Sequence changes in a nanobody against a cyanobacterial response regulator domain

The target was a response regulatory domain-containing protein from Cyanophyceae, and the binder was a 116-residue nanobody. The site was a largely helical surface, where a hydrophobic patch of leucine and isoleucine lay beside acidic side chains and a short loop.

Target sequence: MYSQSIHLDNLRLLIVDDDSDTRQILTLLFELEGAEIVSAASAHEAIEIISNFKPDILITDISLPDEDGYSLLPKVRNLQALKGRWFPAIAMTGWASAADQEYSLKAGFQKHLCKPINLDELVSAVASVVNSNQCVMAPC

Starting nanobody sequence: EVQLVESGGGLVQPGRSLTLSCAASGFTSSIIFMGWYRQAPGKQRELVAAILRGKIYYADSVKGRFTISRDNAKNSIYLQMNSLRPEDTALYYCAAVLRYSTGFYWGQGTQVTVSS

Computed backbone of the complex, before any changes:
């Protein structure tokens, strides 16, 4: 088993997941790592937040109550692109096949994490994606 | 099935101390989060103190007065509550999250009442 100790000081995260327990624990997790985090319960809420919050990374569940994360990503990226900004994104999903991973990459995600989420893997994935765009990520 | 059992609550006078304990059993993967929440009547439940991935959190209202600790051999956490105030009166809950889950497991709670 391999793990890293990581500090995410000054990193701004947007997390989108409809489960309140998930939002609560991920907020605490990343704040304790030194990051600023804002969370949304739906794709609509995430779009409202992105207008004023300029994330360094998006973490989103694919299965959202109003629209899926695959349709959310291009919307929020287009809004940030109008401001000359780009950001990496990580997908969280219960769908773990190689085809699902390939679909996530083609949809524009830099990483695909399988539920149930391993919190150590999530922190490592965020650090890898932000620091280099070359992620070392075990498939589900 | 994860079970969390709190103990150590009671009635104490302001300025005194109390230690809460929470023992965990029945987990199938490592516990990555353990913490103490509290809920006073008519108020929302709030996080008081926690250990997450080896890092410790305290709410501002208890910082410097409360200390959380963990005994891995007993799969237990403790909350040492010093300089207790009437506003610390609440039902205190232990909570845990497993390594491969973001869902919380909750204890039944233990009452702390601070009154003269």
């Amino acid at each position: 088993m391999y793990s890293q100790s990581i500090h995410l000081d000054n990193l701004r995260l947007l997390i989108v997941d409809d489960d309140s327990d998930t939002r609560q624990i991920l907020t605490l997790l990343f704040e304790l790592e030194g990051a600023e985090i804002v969370s949304a319960a739906s794709a609509h809420e995430a779009i409202e937040i992105i207008s004023n919050f300029k994330p360094d990374i998006l973490i989103t569940d694919i299965s959202l109550p109003d629209e899926d994360g695959y349709s959310l990503l291009p919307k929020v990226r287009n809004l940030q692109a109008l401001k000359g900004r780009w950001f990496p994104a990580i997908a969280m999903t219960g769908w773990a096949s190689a085809a699902d991973q390939e679909y996530s990459l083609k949809a524009g995600f830099q990483k695909h994490l399988c539920k149930p989420i391993n919190l150590d893997e999530l922190v490592s994935a965020v650090a890898s994606v932000v620091n280099s765009n070359q992620c070392v990520m075990a498939p589900c | 099935e994860v079970q969390l059992v709190e103990s150590g609550g009671g009635l104490v006078q302001p300025g005194r101390s109390l230690t809460l304990s929470c023992a965990a059993s029945g987990f199938t993967s490592s516990i990555i989060f353990m913490g103490w929440y509290r809920q006073a009547p008519g108020k929302q439940r709030e996080l008081v103190a926690a250990i997450l991935r080896g890092k410790i959190y305290y709410a501002d209202s208890v910082k410097g007065r409360f200390t959380i600790s963990r005994d891995n051999a007993k799969n237990s956490i403790y909350l040492q509550m010093n300089s207790l105030r009437p506003e610390d009166t609440a039902l205190y809950y232990c909570a845990a999250v497993l390594r491969y889950s973001t869902g919380f497991y909750w204890g039944q709670g233990t009452q702390v009442t601070v009154s003269s």

All structures and binding outcomes described here were computed, not measured. Residues are numbered sequentially along each chain, without an antibody numbering scheme.

In the starting model, the binder's Phe33 in CDR1, Leu47 in the framework, Leu52 and Tyr57 in CDR2, and Phe104 in CDR3 covered the patch formed by target Ile25, Leu28, Leu29 and Leu32. Alongside, binder Arg53, Lys55 and Arg99 met the target's acidic Glu33 and Asp120. Each variant was built on and compared with the template, meaning the best design up to that point.

1. The Arg53Asn variant seemed, by prediction, to bind the target far less strongly than the template. Arg53 in CDR2 had formed salt bridges with target Glu33 and Asp120 while lying against Leu29 and Val123. Asparagine is neutral and much shorter, so it probably could not span the two acids. The variant could not be placed reliably on the target, which left its own contacts unknown.

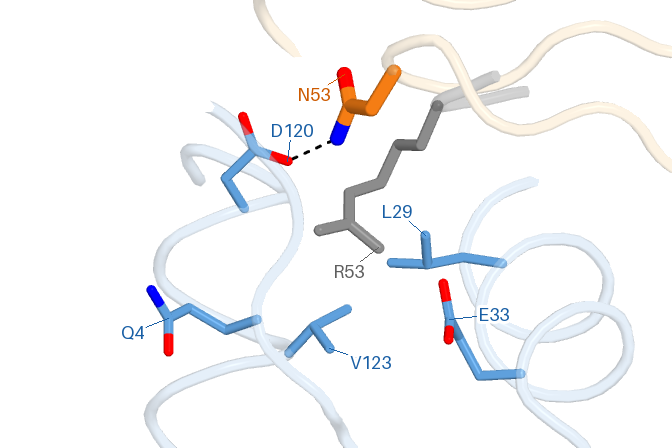
Arg53Asn near target Leu29, Glu33, Asp120 and Val123, with the old side chain in gray, the new one in orange and target residues in blue. In every panel, a dashed line is a polar contact in that particular model; the discussion ignores those that don't recur across predictions.

2. With Leu52Arg + Tyr57Glu present, the binder's hold was predicted to loosen greatly. In CDR2, Leu52 had sat among target Ile25, Leu28, Leu29 and Leu32, and Tyr57 had rested on Leu28. No dependable model of the new complex emerged. Both changes brought charge to a hydrophobic surface, where shedding water would be costly, but their shares of the loss could not be separated.

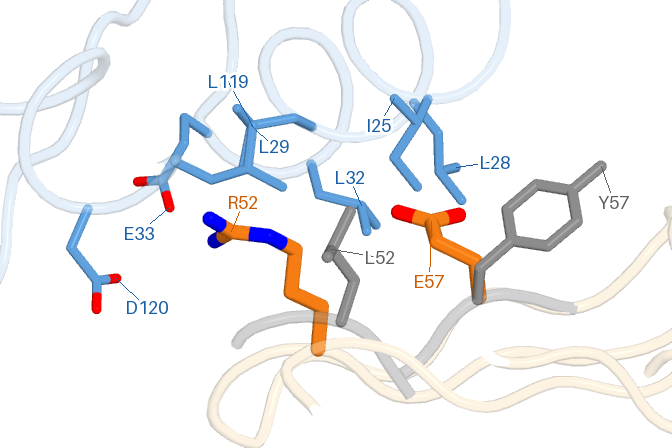
Leu52Arg + Tyr57Glu laid onto the template's pose, with target Ile25, Leu28, Leu29 and Leu32.

3. In terms of predicted binding, Lys55His made the binder inferior to the template. Lys55 in CDR2 had paired with target Glu33, leaned on Leu32 and donated a hydrogen bond to the Leu32 backbone. Histidine has less reach and is mostly uncharged at neutral pH, so it was probably a poor substitute, although the variant's position on the target was too uncertain to confirm this.

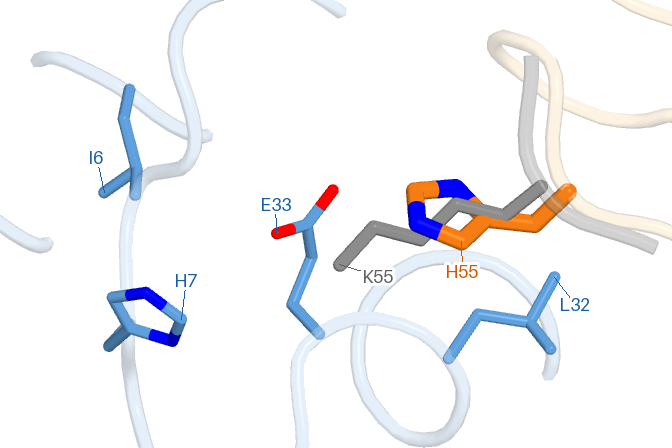
Lys55His with target Ile6, His7, Leu32 and Glu33.

4. Carrying Arg53Asn + Tyr100Gly, the binder was computed to bind far worse than the template. It gave up both the arginine that had bridged target Glu33 and Asp120 and the CDR3 ring that had lain against target Asn118. No trustworthy binding geometry was found. Since Arg53Asn alone had already caused a large loss, this variant said little about the glycine.

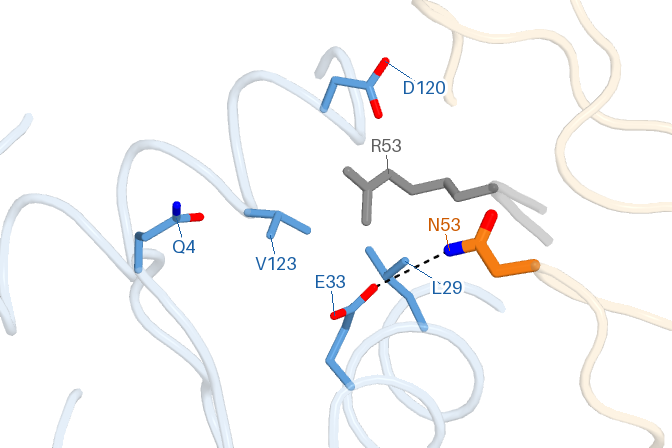
The Arg53Asn change of this pair, with target Leu29, Glu33, Asp120 and Val123.

5. The Arg99Leu variant appeared in the calculations to bind less strongly than the template. Arg99 in CDR3 had made a salt bridge with target Asp120, which leucine cannot do. The new contacts could not be assigned with confidence, but the result suggested that the acidic edge of the site favored positive charge from CDR3 as well as CDR2.

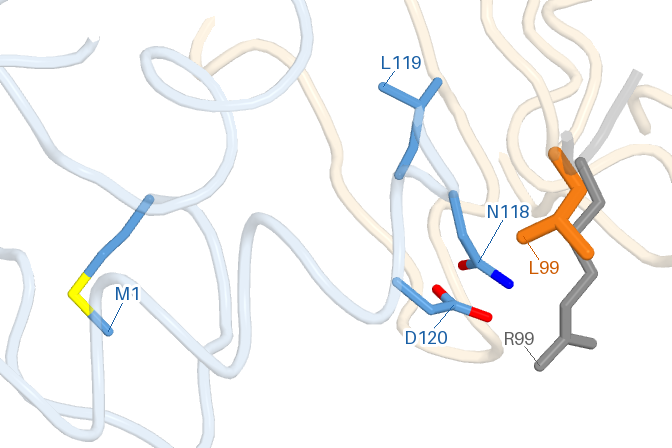
Arg99Leu beside target Asn118, Leu119 and Asp120.

6. Once Leu52Ile was present, the modelled hold on the target loosened. Isoleucine kept the contacts with target Leu29 and Leu32 but lost those that leucine had made with Ile25 and Leu28. The two side chains match in size and are similarly hydrophobic, so shape was the likely cause: isoleucine branches nearer the backbone and here covered less of the patch.

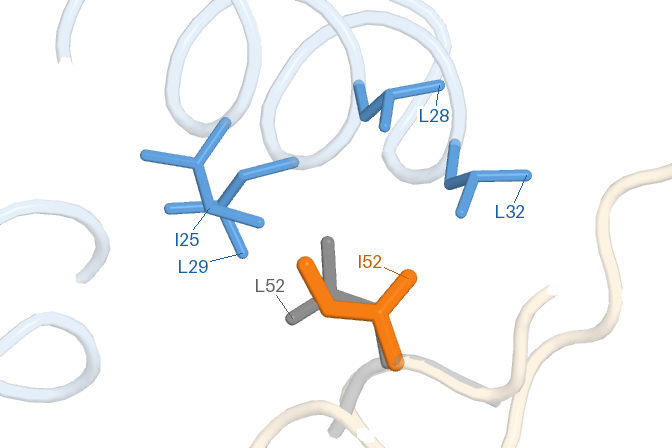
Leu52Ile facing target Ile25, Leu28, Leu29 and Leu32.

7. For binding the target, Phe33Ile + Phe104Leu was predicted to make the binder superior to the template. Phe33 had touched target Ile25 and Leu28, whereas Ile33 lay against Leu28, Leu29 and Leu32. In CDR3, Leu104 kept the phenylalanine's contact with target Ile25 and exchanged Asp21 for Gln24. The neighbors adjusted too: binder Ala50, Lys55 and Val97 gained packing against target Leu32, Glu33 and Ile25, respectively, while binder Leu52 drew away from Leu28 and Leu29, and Arg53 from Leu29. The smaller aliphatic side chains may have let the nanobody settle more comfortably on the helix, although neither change was tested alone. Both were carried forward in the new template.

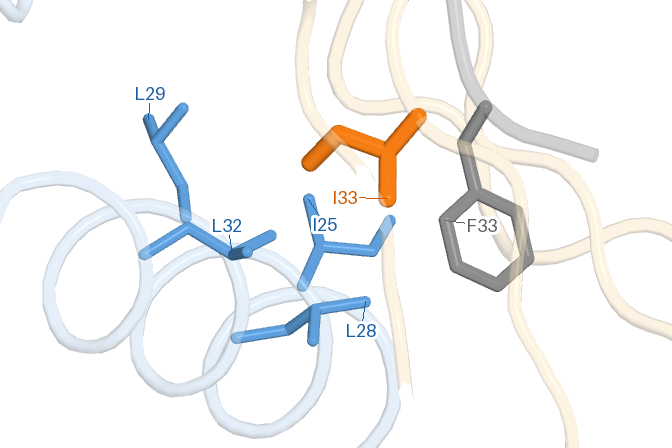
The Phe33Ile change of this pair, with target Ile25, Leu28, Leu29 and Leu32.

8. Bearing Ile33Phe + Arg53Asn, the binder was expected to bind far worse than the new template. The changes replaced the isoleucine that had contacted target Leu28, Leu29 and Leu32, and the arginine whose salt bridge in this template was to Asp120. The modelling did not settle on a reliable complex. The loss agreed with the earlier Arg53Asn variants, so it could not be taken as separate evidence against Phe33.

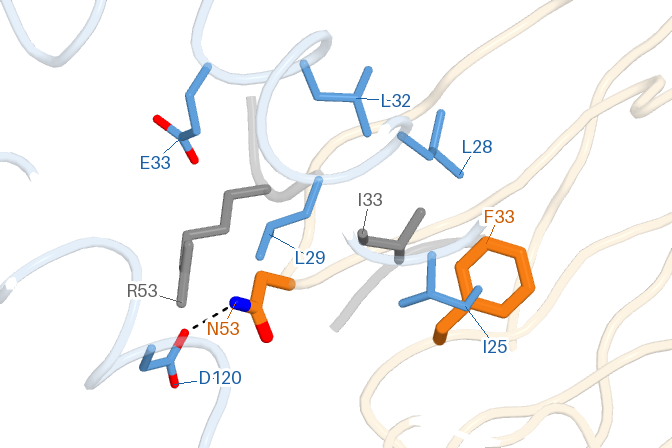
Ile33Phe + Arg53Asn with target Leu28, Leu29, Leu32, Glu33 and Asp120.

9. The Ala50His variant seemed, as modelled, to bind less strongly than the template. Ala50 in CDR2 had been tucked against target Leu32, and histidine contacted Leu28 instead. Binder Leu47 lost its packing against target Leu28, Tyr57 against Leu32, and Lys55 against Glu33. A new salt bridge from Arg53 to target Glu33 and a hydrogen bond from Tyr100 to target Asn118 evidently did not compensate. A larger, polar ring probably disturbed a close fit that had suited a methyl group.

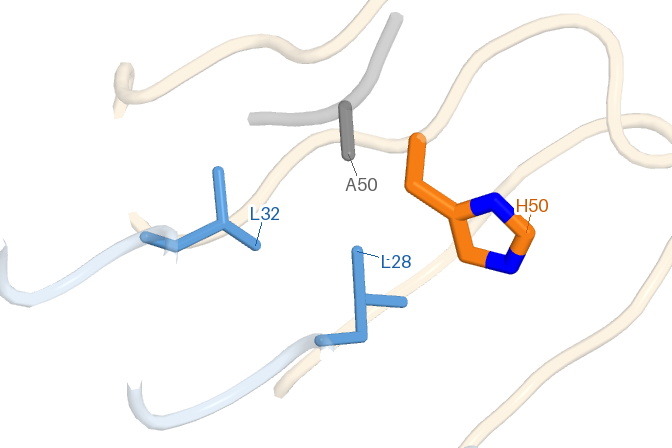
Ala50His next to target Leu28 and Leu32.

10. With Arg99Ile + Ser101Arg in place, the binder's grip was predicted to weaken. In the template, Arg99 had lain along target Asn118, made a backbone hydrogen bond with Leu119 and paired with Asp120. Ile99 kept the backbone bond and touched Asn118 and Asp120, but offered no salt bridge. Ser101, also in CDR3, had been hydrogen bonded to the backbone of target Ile117, whereas Arg101 only grazed Ile25 and Leu119. Binder Tyr100 traded its contact with target Pro116 for a hydrogen bond to Asn118, and Thr102 gained packing against target Thr22. Losing either the charge pair or the attachment to Ile117 could have explained the result.

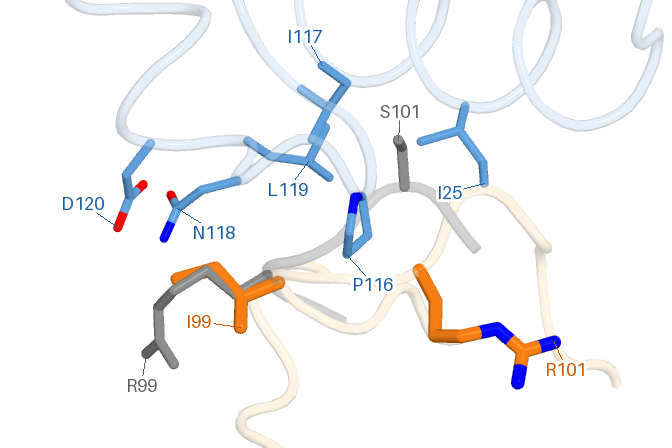
Arg99Ile + Ser101Arg with target Ile25 and the stretch from Pro116 to Asp120.

11. In computed binding, Tyr100Gly + Leu104Tyr left the binder far inferior to the template. Tyr100 had covered target Pro116 and Asn118, but glycine hardly reached that loop. Tyr104 contacted target Asp21 and Ile25, as the original phenylalanine had, instead of Gln24 and Ile25. Further off, binder Ile33 lost target Leu29 and Leu32, and Ala50 shifted from Leu32 to Leu28, although Lys55 gained Leu32 and Tyr57 gained Leu28. Glycine may have left CDR3 less supported and more flexible, and the ring at 104 may have altered the seating on the helix, but the two effects were not isolated.

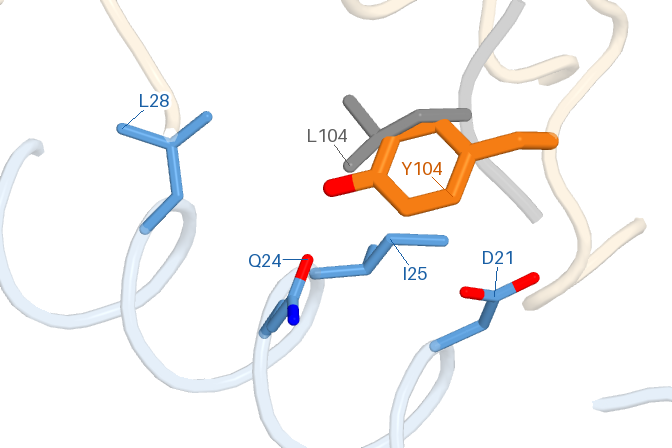
The Leu104Tyr change of this pair, with target Asp21, Gln24, Ile25 and Leu28.

12. Carrying Ile33Tyr + Tyr57Lys, the binder was predicted to bind much worse than the template. Ile33 had fitted against target Leu28, Leu29 and Leu32, and Tyr57 against Leu32. The variant had no well-defined placement from which to read new contacts. A bulky ring with a hydroxyl could have crowded the leucines, or lysine could have covered Leu32 poorly, and this pair alone did not distinguish the two.

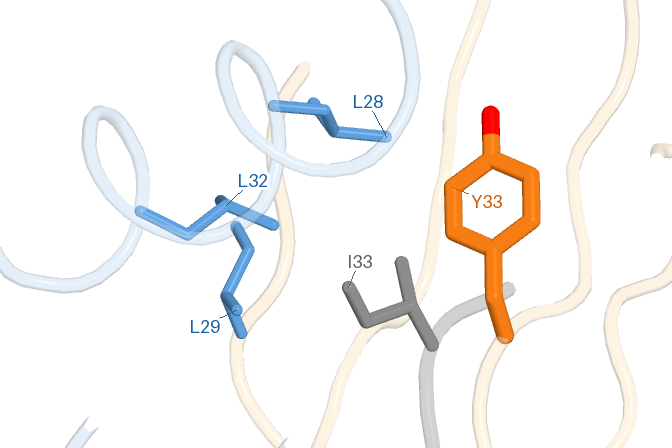
The Ile33Tyr change of this pair, with target Leu28, Leu29 and Leu32.

13. The Ile33Met variant appeared, by computation, to bind less strongly than the template. Methionine retained target Leu28 but lost Leu29 and Leu32, although binder Leu52 picked up Leu29. In CDR3, Ser101 also lost its hydrogen bonding to the backbone of target Ile117. Hydrophobicity alone was apparently not enough at position 33, where a compact, branched side chain seemed to fit better than a long, flexible one.

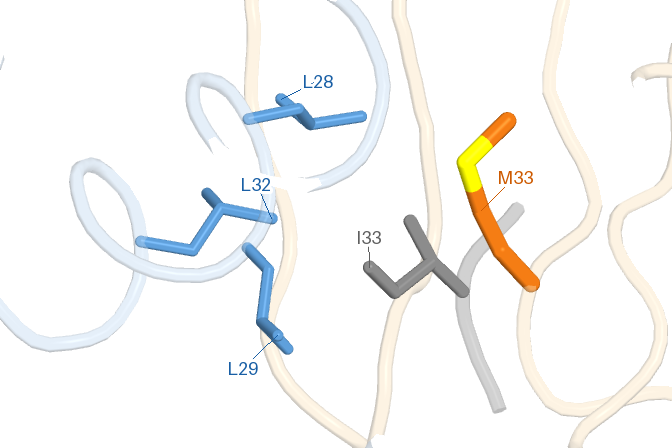
Ile33Met facing target Leu28, Leu29 and Leu32.

14. With Arg53Lys present, the predicted hold on the target stayed about the same. Lysine made the salt bridge to target Asp120 just as arginine had. Set beside the asparagine variants, this suggested that position 53 needed a positive charge on a long side chain more than it needed arginine itself. The template kept Arg53.

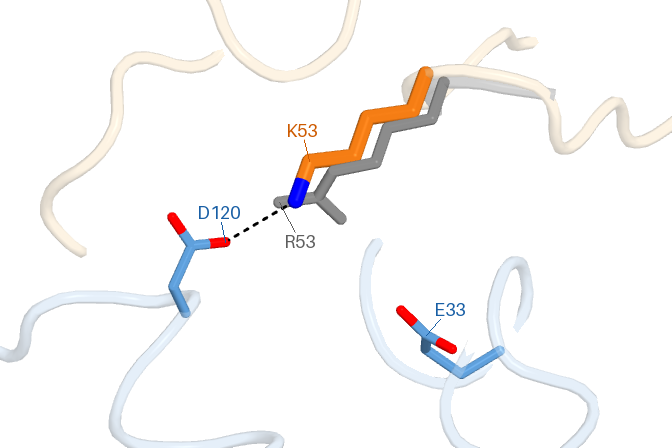
Arg53Lys with target Glu33 and Asp120.

15. In terms of expected binding, Ile33Val + Arg99Trp made the binder far inferior to the template. Valine shortened the side chain that had reached target Leu28, Leu29 and Leu32. Tryptophan put a large neutral ring where Arg99 had run past target Asn118 and Leu119 to pair with Asp120. The complex could not be modelled with confidence. Losing the charge fitted the other replacements at 99, while the effect of valine remained unknown.

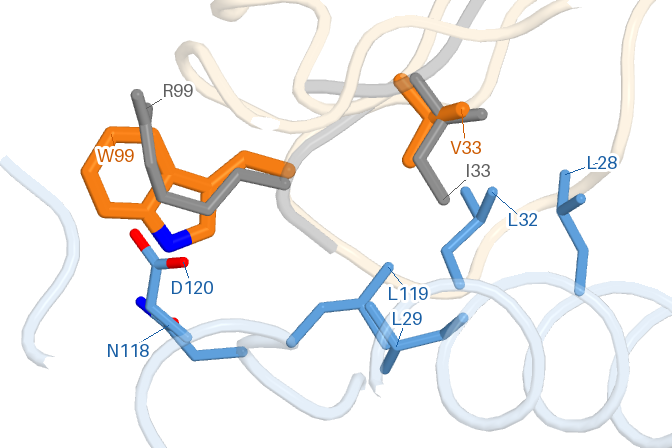
Ile33Val + Arg99Trp with target Leu28, Leu29, Leu32, Asn118, Leu119 and Asp120.

16. Carrying Tyr57Lys, the binder was predicted to bind better than the template. Lysine kept the tyrosine's contact with target Leu32 and added one with Glu31, while binder Ser101 lost a hydrogen bond to the backbone of target Ile117. The lysine's aliphatic stem probably suited the leucine and its charge the nearby acid, though no salt bridge was seen. The change was kept. It also pointed to Ile33Tyr as the source of the loss in variant 12, which differed from this design only there.

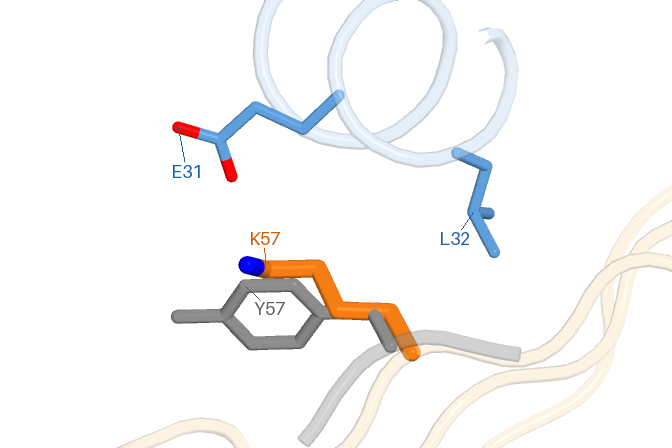
Tyr57Lys beside target Glu31 and Leu32.

The best design overall was variant 16, which carried Phe33Ile + Tyr57Lys + Phe104Leu. It was predicted to bind far better than the starting nanobody, and its interface was modelled with confidence.

Final nanobody sequence: EVQLVESGGGLVQPGRSLTLSCAASGFTSSIIIMGWYRQAPGKQRELVAAILRGKIKYADSVKGRFTISRDNAKNSIYLQMNSLRPEDTALYYCAAVLRYSTGLYWGQGTQVTVSS

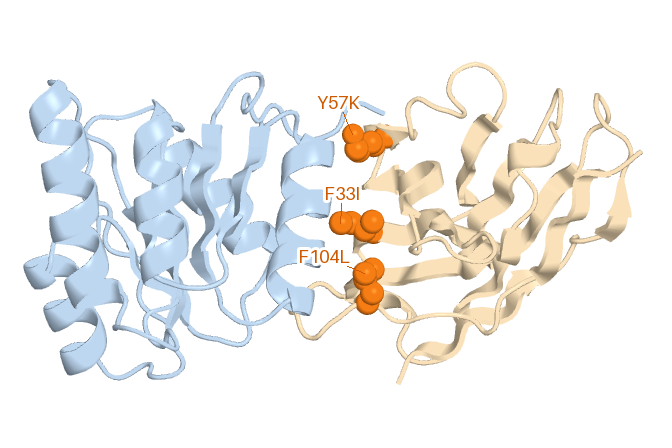
The whole final complex, with the target in pale blue, the binder in pale orange and the changed side chains Ile33, Lys57 and Leu104 as orange spheres.

Taken together, the predictions favored a binder that met the target's hydrophobic helix with closely fitting aliphatic side chains. Binder Ile33 lay at the center, against target Leu28, Leu29 and Leu32, supported by Leu47, a small Ala50 and Leu52, while Val97 and Leu104 covered target Ile25 and Gln24. Around this core they favored long, positively charged side chains: arginine or lysine at 53 and arginine at 99 for target Asp120, lysine at 55 for Glu33, and lysine at 57 beside Glu31. Along the target loop, the preferred designs kept Tyr100 against Pro116 and Asn118, with serine at 101.

The predictions argued against neutral replacements at binder positions 53, 55 and 99, against methionine or tyrosine at 33, against histidine at 50, and against isoleucine at 52. Arginine at 52 or 101, glutamate at 57, glycine at 100, valine or phenylalanine at 33 and an aromatic ring at 104 also looked best avoided, although that evidence came only from paired changes.